# Designing an antibody against a TetR-family regulator

The target is a TetR-family transcriptional regulator from Colwelliaceae, possibly just one domain. Its site combines a partly hydrophobic helical face with a loop leading into an acidic helix end.

Target sequence: MVKDSTVDIKKLSPRGLLILDAAQNLFYNLGFDETSLAMIIKDAGGSRRSIYNEFGNKHGLLMAVIQRQVKTQSEILTSINRDLEAKEALNQVCFKFVVGMLSPELMSLFRLVVQQVVKFPELGEMIYKNGPMTGILPLVDYLTWLTEQKILKIDNCHFSAQMLMEMAKGPLHTRSLLLPDKQVSDEEITYQVTKAVDLFLHAHKM

Starting antibody Fv: VH: EVQLVESGGGLVQPGGSLRLSCAASGFTDDLSIYHWVRQAPGKGLEWVGWINSAIKMTDYADSVKGRFTISADTSKNTAYLQMNSLRAEDTAVYYCARKQNSRLYWGQGTLVTVSS VL: DIQMTQSPSSLSASVGDRVTITCRASQDISSYLAWYQQKPGKAPKLLIYSANKLQSGVPSRFSGSGSGTDFTLTISSLQPEDFATYYCQQSRGFPLTFGQGTKVEIK

In silico complex, binder last:
Amino acid sequence: MVKDSTVDIKKLSPRGLLILDAAQNLFYNLGFDETSLAMIIKDAGGSRRSIYNEFGNKHGLLMAVIQRQVKTQSEILTSINRDLEAKEALNQVCFKFVVGMLSPELMSLFRLVVQQVVKFPELGEMIYKNGPMTGILPLVDYLTWLTEQKILKIDNCHFSAQMLMEMAKGPLHTRSLLLPDKQVSDEEITYQVTKAVDLFLHAHKM
Amino acid sequence: EVQLVESGGGLVQPGGSLRLSCAASGFTDDLSIYHWVRQAPGKGLEWVGWINSAIKMTDYADSVKGRFTISADTSKNTAYLQMNSLRAEDTAVYYCARKQNSRLYWGQGTLVTVSS
Amino acid sequence: DIQMTQSPSSLSASVGDRVTITCRASQDISSYLAWYQQKPGKAPKLLIYSANKLQSGVPSRFSGSGSGTDFTLTISSLQPEDFATYYCQQSRGFPLTFGQGTKVEIK
Repeated sequence: MVKDSTVDIKKLSPRGLLILDAAQNLFYNLGFDETSLAMIIKDAGGSRRSIYNEFGNKHGLLMAVIQRQVKTQSEILTSINRDLEAKEALNQVCFKFVVGMLSPELMSLFRLVVQQVVKFPELGEMIYKNGPMTGILPLVDYLTWLTEQKILKIDNCHFSAQMLMEMAKGPLHTRSLLLPDKQVSDEEITYQVTKAVDLFLHAHKM
Repeated sequence: EVQLVESGGGLVQPGGSLRLSCAASGFTDDLSIYHWVRQAPGKGLEWVGWINSAIKMTDYADSVKGRFTISADTSKNTAYLQMNSLRAEDTAVYYCARKQNSRLYWGQGTLVTVSS
Repeated sequence: DIQMTQSPSSLSASVGDRVTITCRASQDISSYLAWYQQKPGKAPKLLIYSANKLQSGVPSRFSGSGSGTDFTLTISSLQPEDFATYYCQQSRGFPLTFGQGTKVEIK
């Protein structure tokens, strides 16, 4: 099959989208190894050939499921409102991003991905490239703009964007990974985000 | 003991405007997250929208988006619901609810009647 | 939107009966579910939060269970004051949504 097959989600057939949705649900609920193509076809219709044509194989289907999730999560960062004061804009975008990142679905997929990357390193490369490396760029662009406007003083906007995201999610992400039954509340996310943004702004004030 | 008191309800003509207030007391957190929920006569509960006042973020139900605005004054521990372009189907008891420790605490509600 | 479907829409029971009300979410909401009691002319009162945690001051005959998409409110021994309408509510995603309600009538 085609190696390095990043699926273009926009080009999937209607059946391909149904297959992707069914696969996502089954991988989330049963796990990757326990999910067969037959189960996916039972839920979504189509055939094994349909899956092979659009996704390559079961790992390609997992790649496509994760790729869609990473893209959706990264698109949150494109919504930064430049008309707001910097503190307000950063609070709002970080809150949205952390809520999405801590969702039960994304946490379950994160655990699955970490389990799979040792034997499927292309998955790790795809996620790292599209998430941490390039998915952060809208925030980097915003911080660059703030620096150009002399609102903040930031030497390395890419590094500072990465540090802000890590501060915003850090303890809550770790807790969600280790204690999946312990709910993370909107209040806890709000506290973490506002404190992270306050520290960030203090460190970068003119 | 926490308390929420809604006010500002009344009779208004279709197309009119009304502003509701929700005064909060006894809450111990600094994170003021308010919800507005309404209940038409004889019907179930419908979420209207919310504000996370610490980050000044709001969201609304599709049925009211563009017509209603939620705001808060944290110095007064008060949330507001500005309702514009009111319609007959907006007739309901409007409840304010405030979140504390993953729980919603509710006021007693204020009636809004939209009628010719 | 996450739809919440309650069953039954109404029921009649005798004092002392065990009553169960179910709530189904259209997608996984983990444990982000609350149960409310509402009496005529009154605001909703929180009974259960986080699917299974009893709110302070609520009698221990009320309990909640479930996770994911299927949830249950149980009243172990129905009392006359339990005549009310009961609502489930998810807080996993926006808009927040409520079940249609279950009216409990005492024979």

Numbering is sequential along each chain. Antibody residues are labelled heavy or light; all others are the target's. Every structure and binding effect here comes from prediction, not measurement. Each design is compared with the parent, the best so far.

## The third heavy loop and the light chain

What do heavy S102N and light S91N do? The modelled interaction is essentially unchanged, so the parent stays. Heavy 102 trades a backbone hydrogen bond to E187 for a faint touch on Q183, light S50 loses its bond to Q183, and light 91 makes no lasting contact either way.

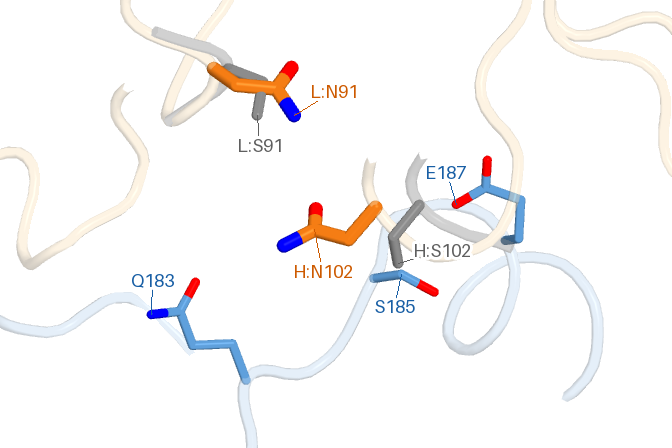
Heavy S102N and light S91N near target Q183, S185 and E187, with old side chains gray, new ones orange and target residues blue. Each close-up shows one of several predicted models, with close polar atoms joined by dashes; the discussion ignores those that don't recur across predictions.

How about heavy N52D with light S31R and Y32R? This design is predicted to bind far worse and has no reliable placement. In the parent, heavy N52 hydrogen-bonds to T190, light S31 grazes Q183, and light Y32 rests against Q183 while bonding to the V184 backbone. Charges may suit these neutral contacts poorly, but the three effects cannot be separated.

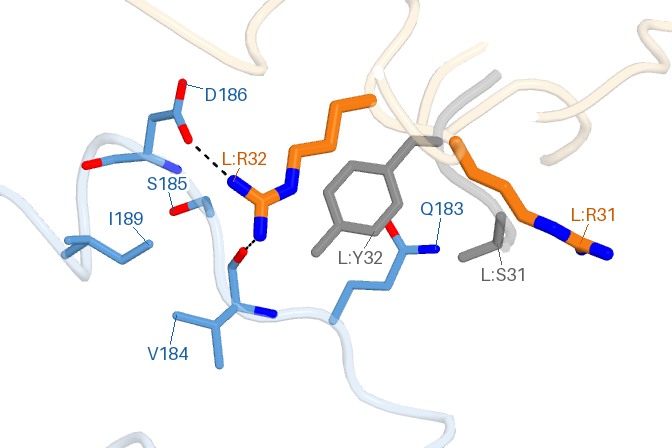
Light Y32R and S31R near target Q183, V184, S185 and D186.

## The acidic patch and the helical face

What follows from heavy I33D and light R92H? The pair is computed to be unfavorable. Heavy 33, in CDR-H1, lay against D186 and now puts a negative charge near E187. Light 92, in CDR-L3, keeps P104 and bonds to Q183 but loses its salt bridge to E105. Both electrostatic changes plausibly hurt.

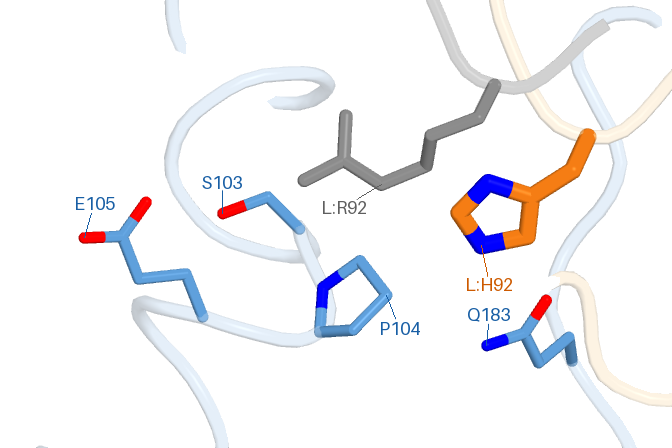
Light R92H near target S103, P104, E105 and Q183.

Where do heavy L31R and K56L lead? The modelled interaction gets weaker. Heavy L31 leaned on E187, whereas arginine finds no stable partner despite its complementary charge. Heavy 56 keeps its backbone bond to Q92 but leaves E88. Lost side-chain contact may explain the decline, alongside lost bonds from heavy S102 and light S50.

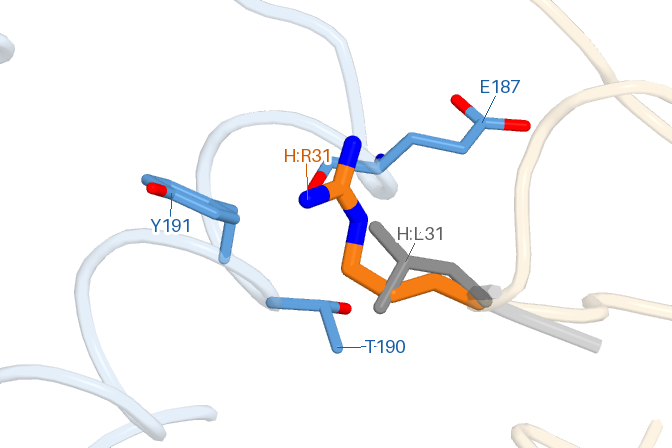
Heavy L31R near target E187, T190 and Y191.

And heavy M57A with light S50D? The design is inferior by the score. In CDR-H2, methionine covered F95 and K96, while alanine only brushes Q92, probably too short to cover that surface. Light 50 also loses its hydrogen bond to Q183.

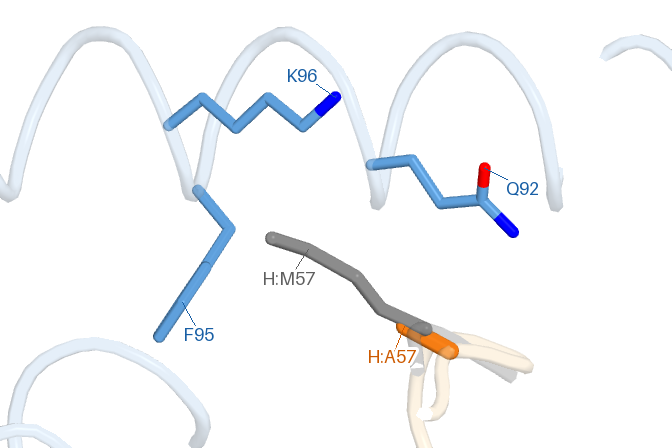
Heavy M57A near target Q92, F95 and K96.

## Around the target's Q183 loop

What happens with heavy K99E, heavy S102H and light D28L? The design is predicted to bind better and becomes the parent. Heavy H102 gives up the backbone bond to E187 but nestles against Q183 and S185, bonding to the Q183 backbone and E188. Light L28 gains contact with Y28, and light S91 bonds to Q183. These gains may outweigh heavy 99 exchanging its D186 salt bridge for a like-charge approach.

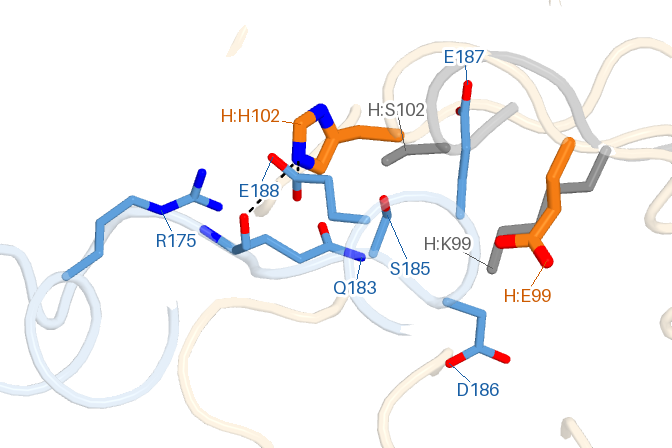
Heavy S102H and K99E near target R175, Q183, D186 and E188.

How do heavy N52E and light Y32R fare? They are computed to be strongly unfavorable, leaving no dependable pose. Again, the residues replaced are those bonding to T190 and the V184 backbone. Either substitution, or both, could be responsible.

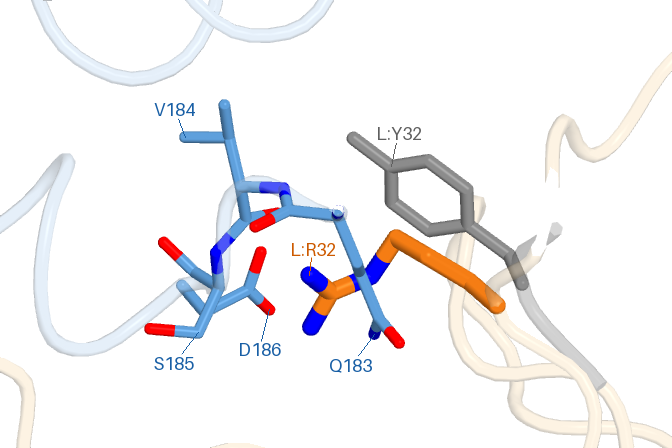
Light Y32R, laid onto the parent's pose, near target Q183, V184, S185 and D186.

What comes of heavy H102Q and light S31L? Predicted binding holds about level, and neither is kept. Heavy Q102 retains S185 and the E188 bond but lets go of Q183. Light 31 swaps a hydrogen bond to the D181 backbone for simple contact. Those particular bonds appear dispensable here.

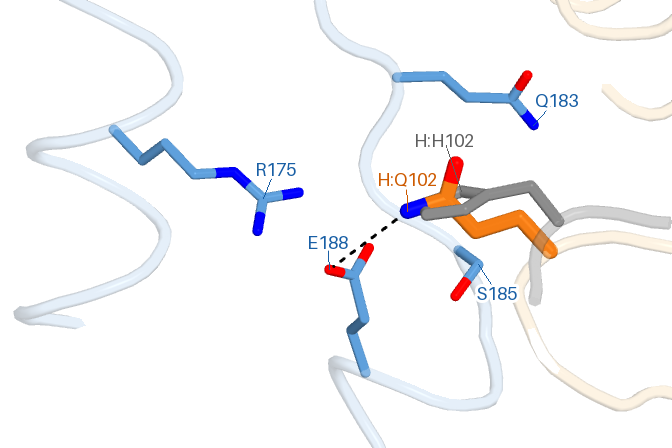
Heavy H102Q near target R175, Q183, S185 and E188.

What about heavy I33R with light F94M? The modelled interaction gets much weaker. Heavy R33 forms a salt bridge with E187 but loses isoleucine's contact with D186, and light S31 loses its D181 bond. Light 94 only skims D186 before and after. Fit may matter more than charge, though the contacts hardly explain so large a drop.

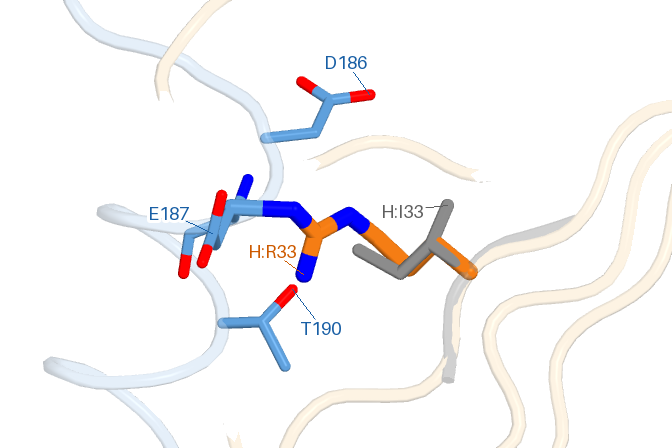
Heavy I33R near target D186, E187 and T190.

What is the effect of heavy H102V and light L28D? The design is predicted to bind worse. Valine still touches Q183 and S185, but its side chain cannot hydrogen-bond, and the links to the Q183 backbone and E188 vanish. Light D28 keeps Y28 and adds P104, so the lost bonds seem the likelier cause.

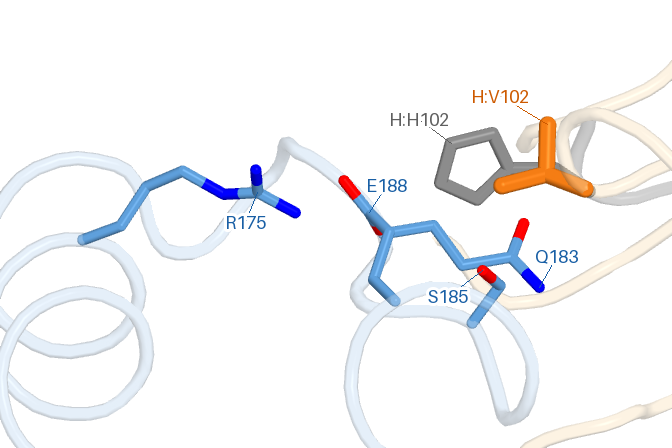
Heavy H102V near target R175, Q183, S185 and E188.

## The antibody loops flanking the site

How does heavy Q100P do alongside light L28D? This design is superior by the score and becomes the parent. Heavy 100 goes from grazing E187 to a backbone bond with S185. Heavy S32 and I33 gain backbone bonds to E187, heavy H102 bonds to the V184 backbone, and heavy D29 and E99 no longer crowd like charges. Light 28 exchanges its Y28 contact for marginal ones. Proline may favorably restrain CDR-H3, although it is not tested alone.

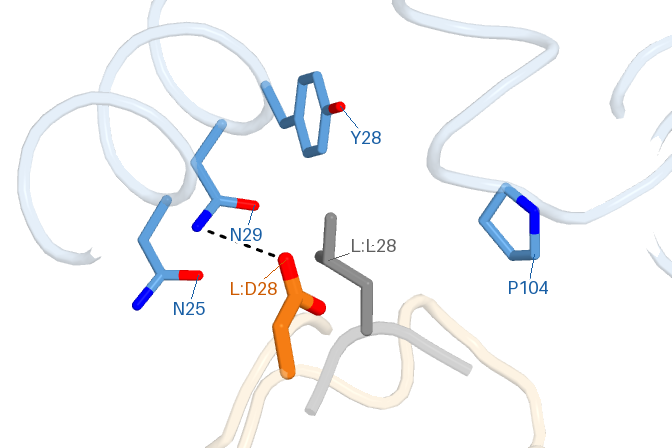
Light L28D near target N25, Y28, N29 and P104.

What do heavy H102N and light S31N bring? The modelled interaction gets stronger, and both are carried forward. Heavy N102 has less surface contact but bonds to the backbones of V184 and now D186. Light N31 bonds to Q183 through its backbone as well as its side chain. Compact amides seem to suit this loop, even though heavy E99 again approaches D186.

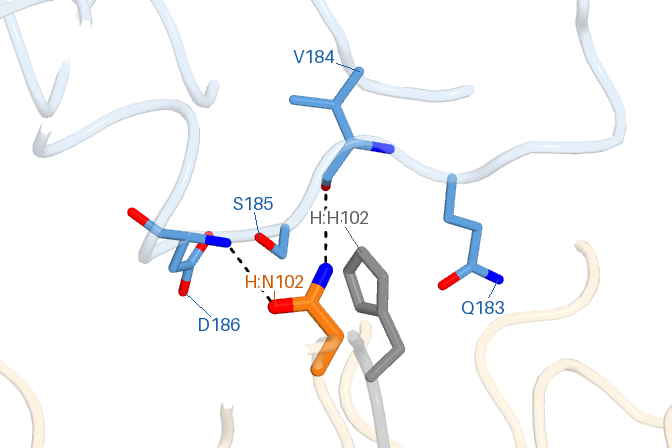
Heavy H102N near target Q183, V184, S185 and D186.

And heavy I33L with light D28Y? The score scarcely moves, so the parent stands. Leucine, similar in size and character, reproduces isoleucine's contacts with D186 and E187. Light Y28 settles against the target's Y28, N29 and E105, but light N31 and S50 lose their Q183 bonds, perhaps cancelling the gain.

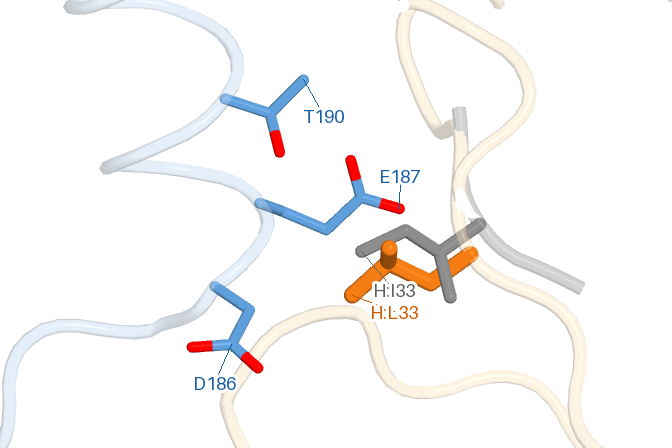
Heavy I33L near target D186, E187 and T190.

What results from heavy N52I and N102V? The design is far inferior by the score, with no trustworthy pose. Nonpolar side chains replace the amides that bonded to T190 and to the V184 and D186 backbones. Valine at heavy 102 allowed a pose earlier, whereas every design replacing heavy N52 loses it, so suspicion falls there, though it never changes alone.

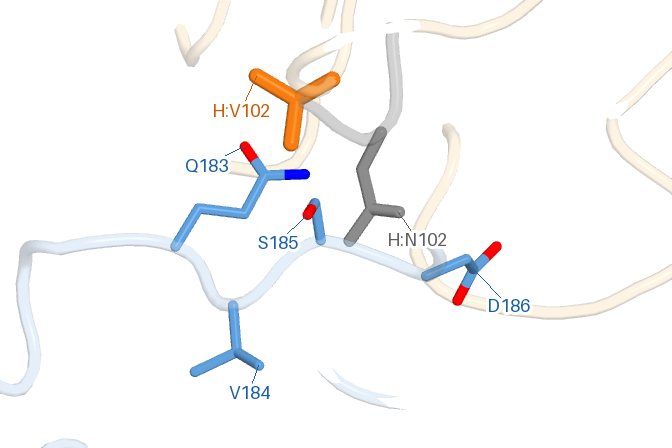
Heavy N102V near target Q183, V184, S185 and D186.

## The whole interface

The best design carries heavy K99E, Q100P and S102N with light S31N. It is predicted to bind far better than the start, with a confidently modelled interface.

Final sequence: VH: EVQLVESGGGLVQPGGSLRLSCAASGFTDDLSIYHWVRQAPGKGLEWVGWINSAIKMTDYADSVKGRFTISADTSKNTAYLQMNSLRAEDTAVYYCAREPNNRLYWGQGTLVTVSS VL: DIQMTQSPSSLSASVGDRVTITCRASQDISNYLAWYQQKPGKAPKLLIYSANKLQSGVPSRFSGSGSGTDFTLTISSLQPEDFATYYCQQSRGFPLTFGQGTKVEIK

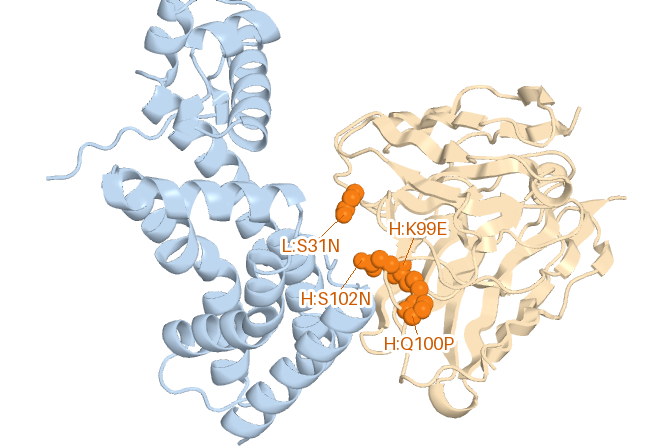
The final complex, with the target pale blue, the antibody pale orange and side chains differing from the start as orange spheres.

On the helical face, the predictions favor keeping hydrophobic heavy W50, I55 and M57 over F95, heavy K56 beside E88, and the neutral amide of heavy N52 at T190. Against D186 and E187 they favor aliphatic residues at heavy 31 and 33, plus backbone hydrogen bonds, which appear with proline at heavy 100.

Along the Q183 loop they favor hydrogen-bonding side chains at heavy 102, light 31 and light 50, along with aromatic light Y32. Light R92 supplies the positive partner for E105.

They argue against charges at heavy 33 or light 32, replacing heavy N52, shortening heavy M57 and putting valine at heavy 102, although each was tried with other mutations. Adding arginine simply because the target is acidic finds no support.